Designing a helical minibinder against a Thiocapsa DUF2383 protein

The site on this DUF2383 domain-containing protein from Thiocapsa sp. mixes two kinds of chemistry. A helical stretch rich in nonpolar side chains lies beside arginines and acidic residues, so a binder must cover a greasy surface while accommodating the charges around it. All structures and binding outcomes here come from computed models of the complex, and none is measured.

Target sequence: MTDPADATEALVTLQTRLIDAGEGYAEGAKRAKRADDPTMTRILQELRALHTTHAATLSATLMARGVEPDADGSFLQHIHKAVISVRSALGALGESAMPGVRDGEERFLSLYDDTLNLASSDAEVVALLETQRREVSEAIDLMRAIEAAVG

Starting binder, 91 residues: SEVERNFEEAISYIRKPIAETRDPRLKRLAEQLLAATQHAGDLASRYLAGGGVTAEQIEQAASRVFDLDFEIAKLHPIVRAEEAAEARRNN

The predicted pose of the binder on its target:
Amino acid sequence: MTDPADATEALVTLQTRLIDAGEGYAEGAKRAKRADDPTMTRILQELRALHTTHAATLSATLMARGVEPDADGSFLQHIHKAVISVRSALGALGESAMPGVRDGEERFLSLYDDTLNLASSDAEVVALLETQRREVSEAIDLMRAIEAAVG
Amino acid sequence: SEVERNFEEAISYIRKPIAETRDPRLKRLAEQLLAATQHAGDLASRYLAGGGVTAEQIEQAASRVFDLDFEIAKLHPIVRAEEAAEARRNN
Repeated sequence: MTDPADATEALVTLQTRLIDAGEGYAEGAKRAKRADDPTMTRILQELRALHTTHAATLSATLMARGVEPDADGSFLQHIHKAVISVRSALGALGESAMPGVRDGEERFLSLYDDTLNLASSDAEVVALLETQRREVSEAIDLMRAIEAAVG
Repeated sequence: SEVERNFEEAISYIRKPIAETRDPRLKRLAEQLLAATQHAGDLASRYLAGGGVTAEQIEQAASRVFDLDFEIAKLHPIVRAEEAAEARRNN
């Protein structure tokens, strides 16, 4: 049985992850541009824009329902900073490649699925999440197609 | 090196959530995240030193870190909701 408080907390967590992903992709795009990789630069800029738009829409939905959109930052913020540092280490090793970006977006699909399960009784939220999930899936399909064409 | 500094920073960031969380499920996942991050860092240091570690081994180790990050993201809202409900009963 899904607790409405579980759904609200899951939406706040998803919104936080979308903001964090956008920030990570902005930094990744700067690294790709310095490395003279225009395909990766464009993809990362598009993913940044997508997640930023998704986060803004989710924030507006939460505010309309009287929910403060910022997550409790201490626990998750520390975990997020740790993961950003690991991604930075991989970038410095030269391990930033499209399969890794695509794998990260596939983890977002799993998070959208879990969030949908928790929010399944709110039709407006379900429709919003399904739209955002579909757009992430389309970005994954594009990345797969680019990998196949250059691979 | 920048690689080793980044892994040291990651490890440092994980220790505080481990020390501060009261929920044993989140604590266990954060401890697993710490161990996975330490393992990936060790592999990266050995790779840089020419110690026979491959880029694929590092990628596999990092994948575990990212999997645990998302497992924490799935669990955390449930824990938050449970704690909020308990606080309301204790008021």

The binder's first and third helices make most of the contacts. Its F7, P17, F66 and I72 lie along the target stretch from F75 to L90, while its D67, D69 and K74 pair with the target's R107, R17 and D114. Every swap is in the binder, and each design is compared with the reference, the best design so far.

The sequence containing N6S, F66W, F70W and A81Y is predicted to bind more loosely than the start. On the third helix, both tryptophans lose the phenylalanines' contact with target R107, and W70 also leaves target F108. The shorter S6 no longer reaches target S88, and Y81 gives up alanine's place against target A5 and D6. The larger rings seem to fit less well, though the four effects cannot be separated.

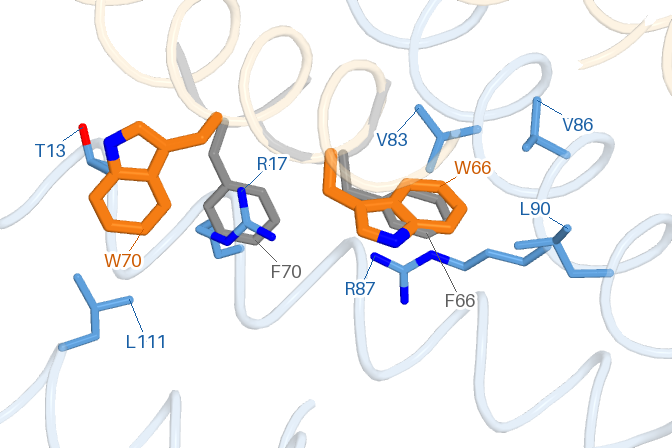
F66W and F70W near target V83, V86, R87, L90 and L111, with the old binder laid onto the new pose, old side chains gray, new ones orange and target residues blue. In every panel, a dashed line is a polar contact in that particular model; a bond that most other predictions lack is treated as absent in the text.

Adding F7W and A73P should make binding much weaker. W7, on the first helix, covers target V86 and A89 just as phenylalanine does. P73 gains contact with target L76, but binder S63 and K74 lose their hydrogen bonds to target R107 and S110. Proline lacks a backbone NH and may distort the third helix, making it the likelier cause.

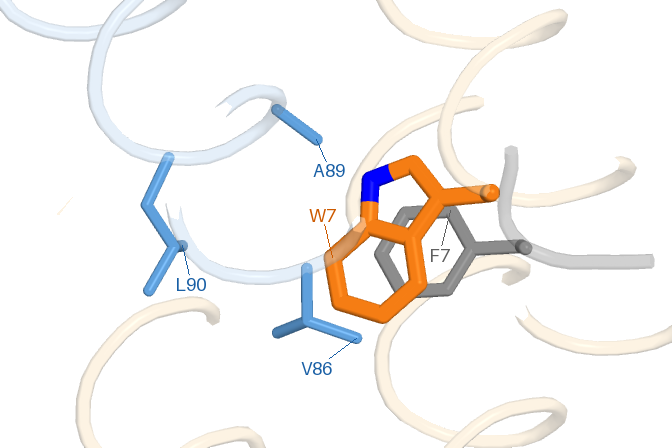
F7W beside target V86, A89 and L90.

In the model, N6L, Y47R, A55S and I78Y together seem to help binding. R47, on the second helix, trades tyrosine's contact with target L93 for a salt bridge to E95 in a target loop. S55 hydrogen bonds to the same glutamate, which alanine only grazes, and binder E59 no longer sits near that like charge. L6 offers a nonpolar side chain to asparagine's former partners, target S88 and A89, and Y78 reaches target L118 where isoleucine has no lasting contact. Any of these could contribute, and all four enter the new reference.

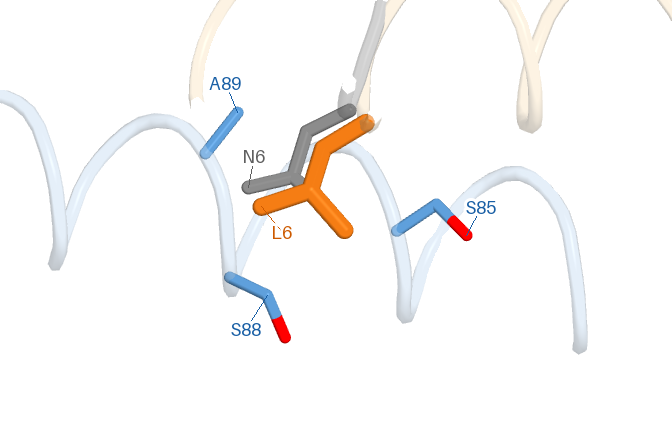
N6L beside target S85, S88 and A89.

S55G with A62D weakens predicted binding. Glycine removes the hydrogen bond to target E95 and is a poor helix former. D62 gains a salt bridge to target R87, but puts a charge against target L90, where alanine is a natural nonpolar partner. The new ion pair apparently does not cover these costs.

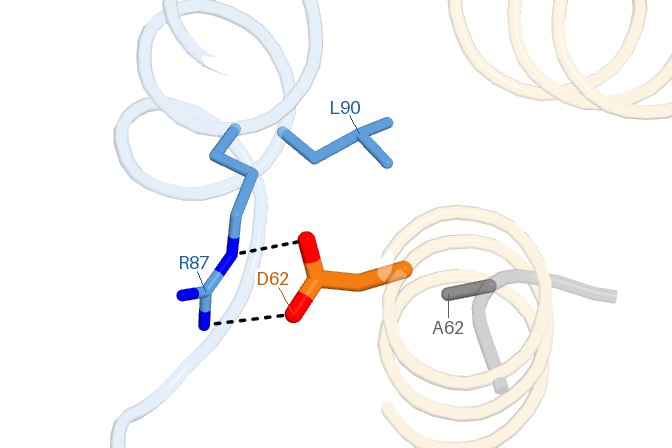
A62D beside target R87 and L90.

For the binder carrying L6K and I14A, the computed association is about on par with the reference. K6 keeps leucine's contacts with target S88 and A89, adds a hydrogen bond to S88 and reaches target A92. A14 largely withdraws from target A82, which isoleucine covers. A gain and a loss may cancel, or both may be minor. Neither swap is kept.

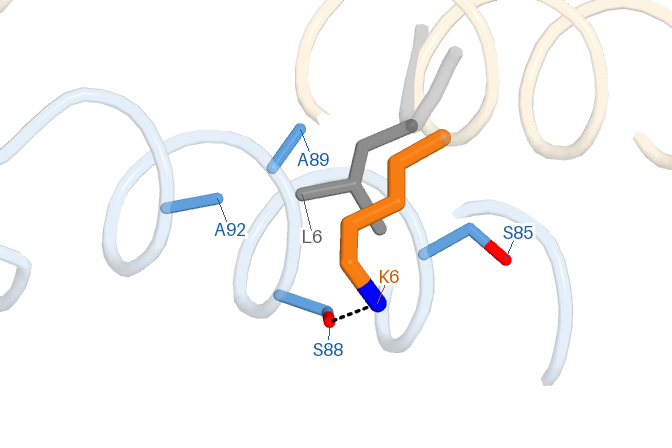
L6K beside target S85, S88, A89 and A92.

For the A10F and K74S variant, the modelled interface binds far worse. F10 adds target V86 to alanine's contact with A82, while S74 exchanges lysine's hydrogen bond to target S110 for one to D114. Elsewhere, binder K16, P17 and F66 lose contact with target H78, I79 and L90, respectively. A bulky ring at position 10 may be shifting the helices, and removing a positive charge near D114 could add to the loss.

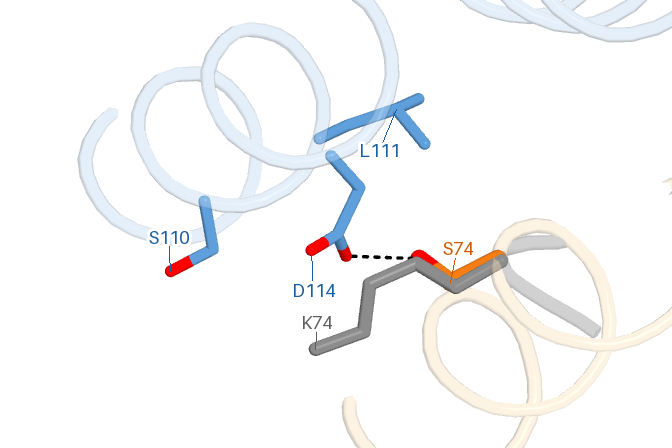
K74S beside target S110, L111 and D114.

The sequence containing S63D and A73K is expected to bind much more loosely. Aspartate looks like a partner for target R107, yet D63 scarcely meets it and loses serine's hydrogen bonds. K73 fills more space than alanine and pairs with target D20, but also lies against the positive target R17. Binder F66 and F70 slip off target R107 and F108, suggesting a poorer seat for the third helix.

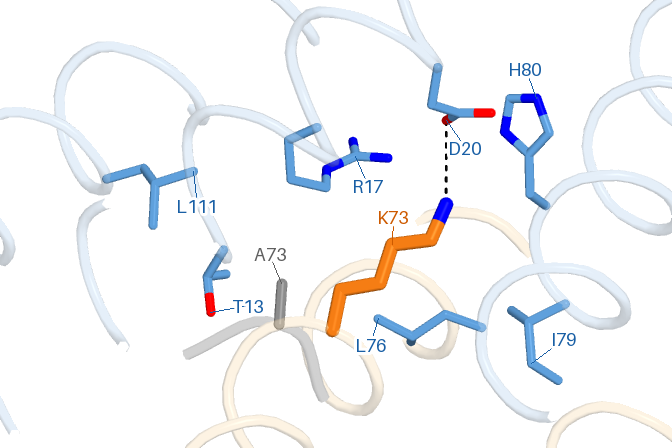
A73K among target R17, D20, L76, H80 and L111.

Adding F7A, S55A, A73S and P77Q should make binding far weaker. A7 leaves target V86 and A89 without their aromatic partner, and A55 cannot hydrogen bond to target E95. S73, like alanine, only brushes its surroundings, and Q77 retains proline's contacts with target E9 and A10. The missing ring and hydrogen bond are the most visible costs.

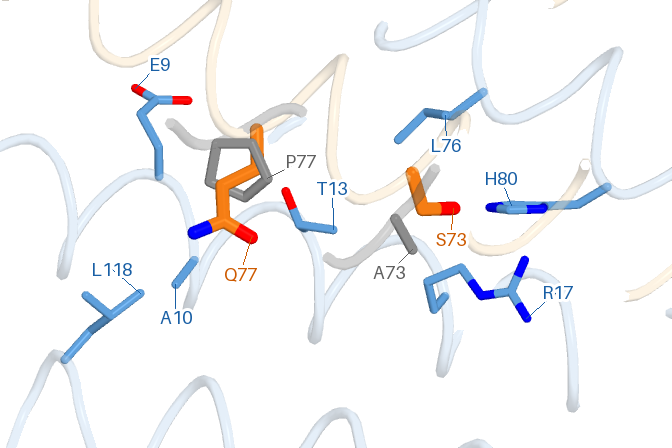
P77Q and A73S near target E9, A10, T13, R17, L76 and H80.

The prediction for Y13F, I14R, L33A and R80K is that they hurt binding badly. F13 loses tyrosine's contact with target H78, and R14 brings a charge to target A82 in place of isoleucine's hydrocarbon. On the second helix, A33 falls short of target I79, which leucine reaches. K80 loses arginine's contact with target E9, and binder D69 no longer pairs with target R17. Poorer cover of the nonpolar stretch is a plausible explanation.

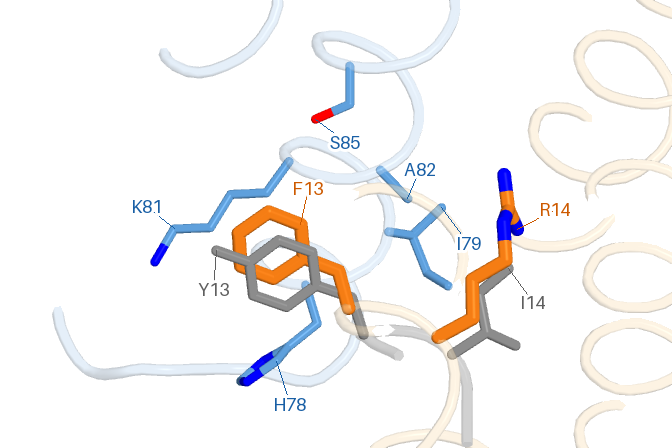
Y13F and I14R near target H78, I79, K81 and A82.

V3A with P77K sharply weakens predicted binding. A3 still meets target A92 and L93, though with less side chain than valine. K77 keeps proline's contact with target E9 but loses A10, and forms no salt bridge. Binder K74 also comes away from target S110 and D114, so the compact proline may help position this end of the third helix.

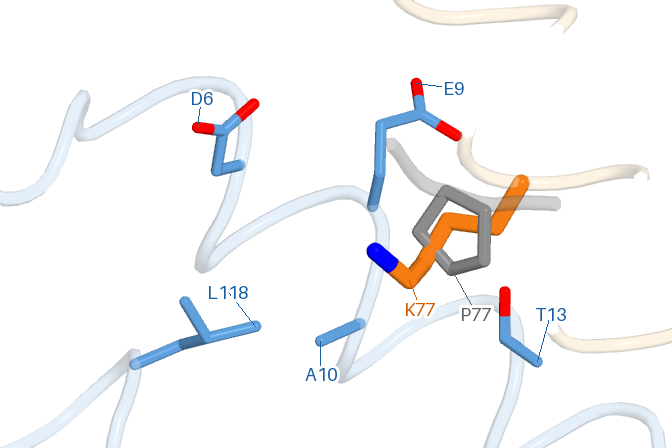
P77K near target D6, E9, A10 and T13.

For the binder carrying K74H and P77S, the computed association is disfavored relative to the reference. H74 hydrogen bonds to target D114 instead of S110 and touches target L111. S77 leaves target E9 and A10 for T13. The interface is rearranged more than stripped, and the contacts alone do not settle why it fares worse.

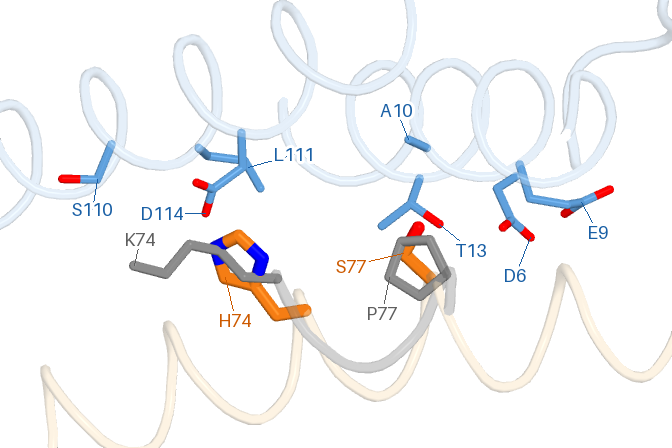
P77S and K74H near target E9, A10, T13, S110, L111 and D114.

For the E2D and E20A variant, the modelled interface binds about the same. Both positions are on the first helix. In the reference, binder E2 only skims target R31 and A92, and binder E20 skims target S74. Neither replacement makes a lasting contact, so there seems little to lose, and the reference stands.

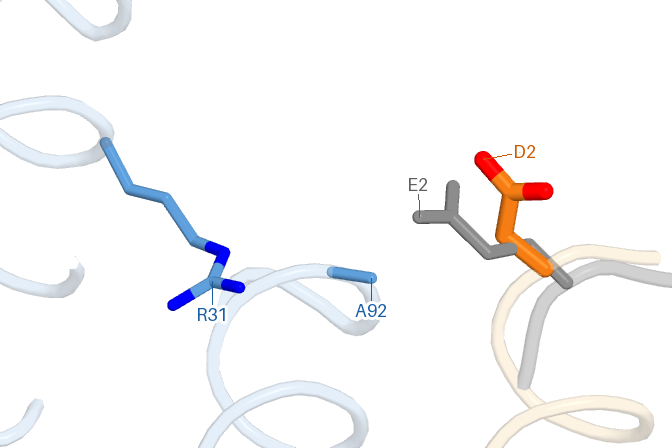
E2D near target R31 and A92.

The sequence containing F7W and A73T is predicted to bind more tightly. W7 again takes phenylalanine's place on target V86 and A89. T73 makes contacts that alanine only approaches, resting against target R17 and L111, and its hydroxyl allows a hydrogen bond to target H80. Since W7 appears in both designs, proline at 73 now looks more clearly responsible for the earlier loss. Both swaps are carried forward.

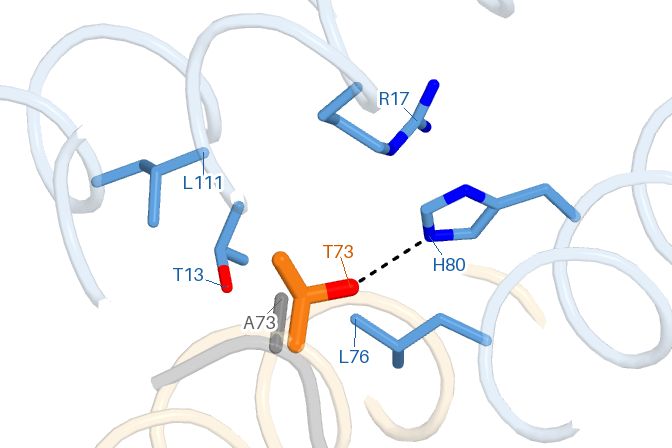
A73T among target T13, R17, L76, H80 and L111.

Adding W7F and Y78I, which restores two starting residues, should make binding weaker. F7 touches the same target V86 and A89 with a smaller ring, while I78 loses tyrosine's contact with target L118. Binder F66 also loses target R107. At least one of the larger aromatics therefore seems useful, and both stay.

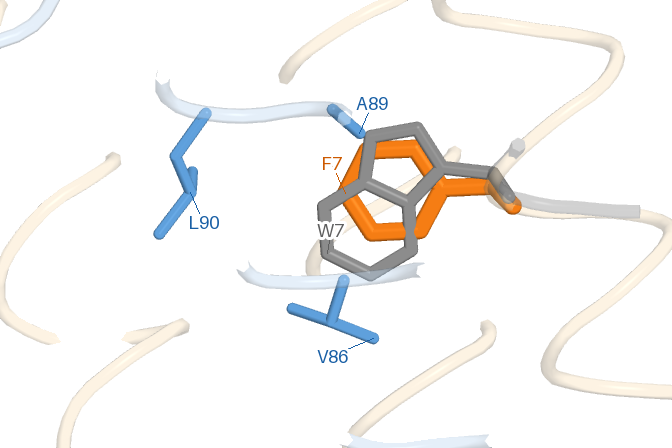
W7F beside target V86, A89 and L90.

In the model, F70E with R80K seems to help binding. F70 lies against target R17, R107, F108 and L111. Glutamate gives up most of that packing, but forms a salt bridge with R107 and a hydrogen bond to target S110. K80 still touches target E9 without arginine's salt bridge, and binder S63 and T73 lose their links to target R107 and R17. Matching the charge of R107 is the likeliest benefit, although the two swaps are not tested apart here. Both are kept.

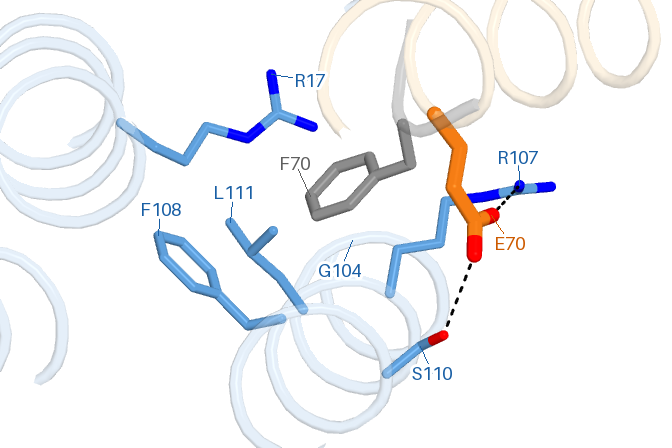
F70E among target R17, R107, F108, S110 and L111.

This design is the best overall, with a confidently modelled interface and far better predicted binding than the start. It carries N6L, F7W, Y47R, A55S, F70E, A73T, I78Y and R80K.

Final sequence: SEVERLWEEAISYIRKPIAETRDPRLKRLAEQLLAATQHAGDLASRRLAGGGVTSEQIEQAASRVFDLDEEITKLHPYVKAEEAAEARRNN

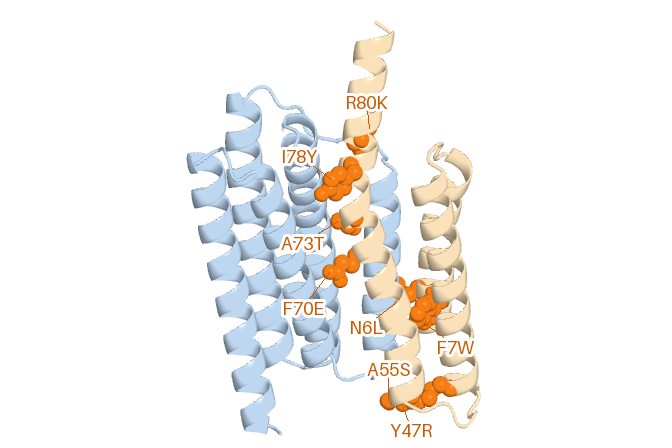
The final complex, with the target pale blue, the binder pale orange and side chains that differ from the start as orange spheres.

The predictions favor nonpolar cover of the target stretch from F75 to L93, though every inference rests on swaps made in groups. On the binder, that means an aromatic at 7, preferably tryptophan, phenylalanine at 66, leucine at 33 and small alanines at 10 and 62. Around that patch they favor matched polar partners: binder R47 and S55 for target E95, D67 and E70 for target R107, D69 for target R17, T73 for target H80, and K74 for target S110 and D114. Binder P77 and Y78 suit the far end, while positions 2 and 20 appear tolerant.

The predictions disfavor designs with added bulk at binder positions 10 or 66, proline or lysine at 73, aspartate at 62 or 63, or a replacement for K74 or P77. A new salt bridge is not enough by itself, and appears most useful when the neighboring nonpolar contacts stay in place.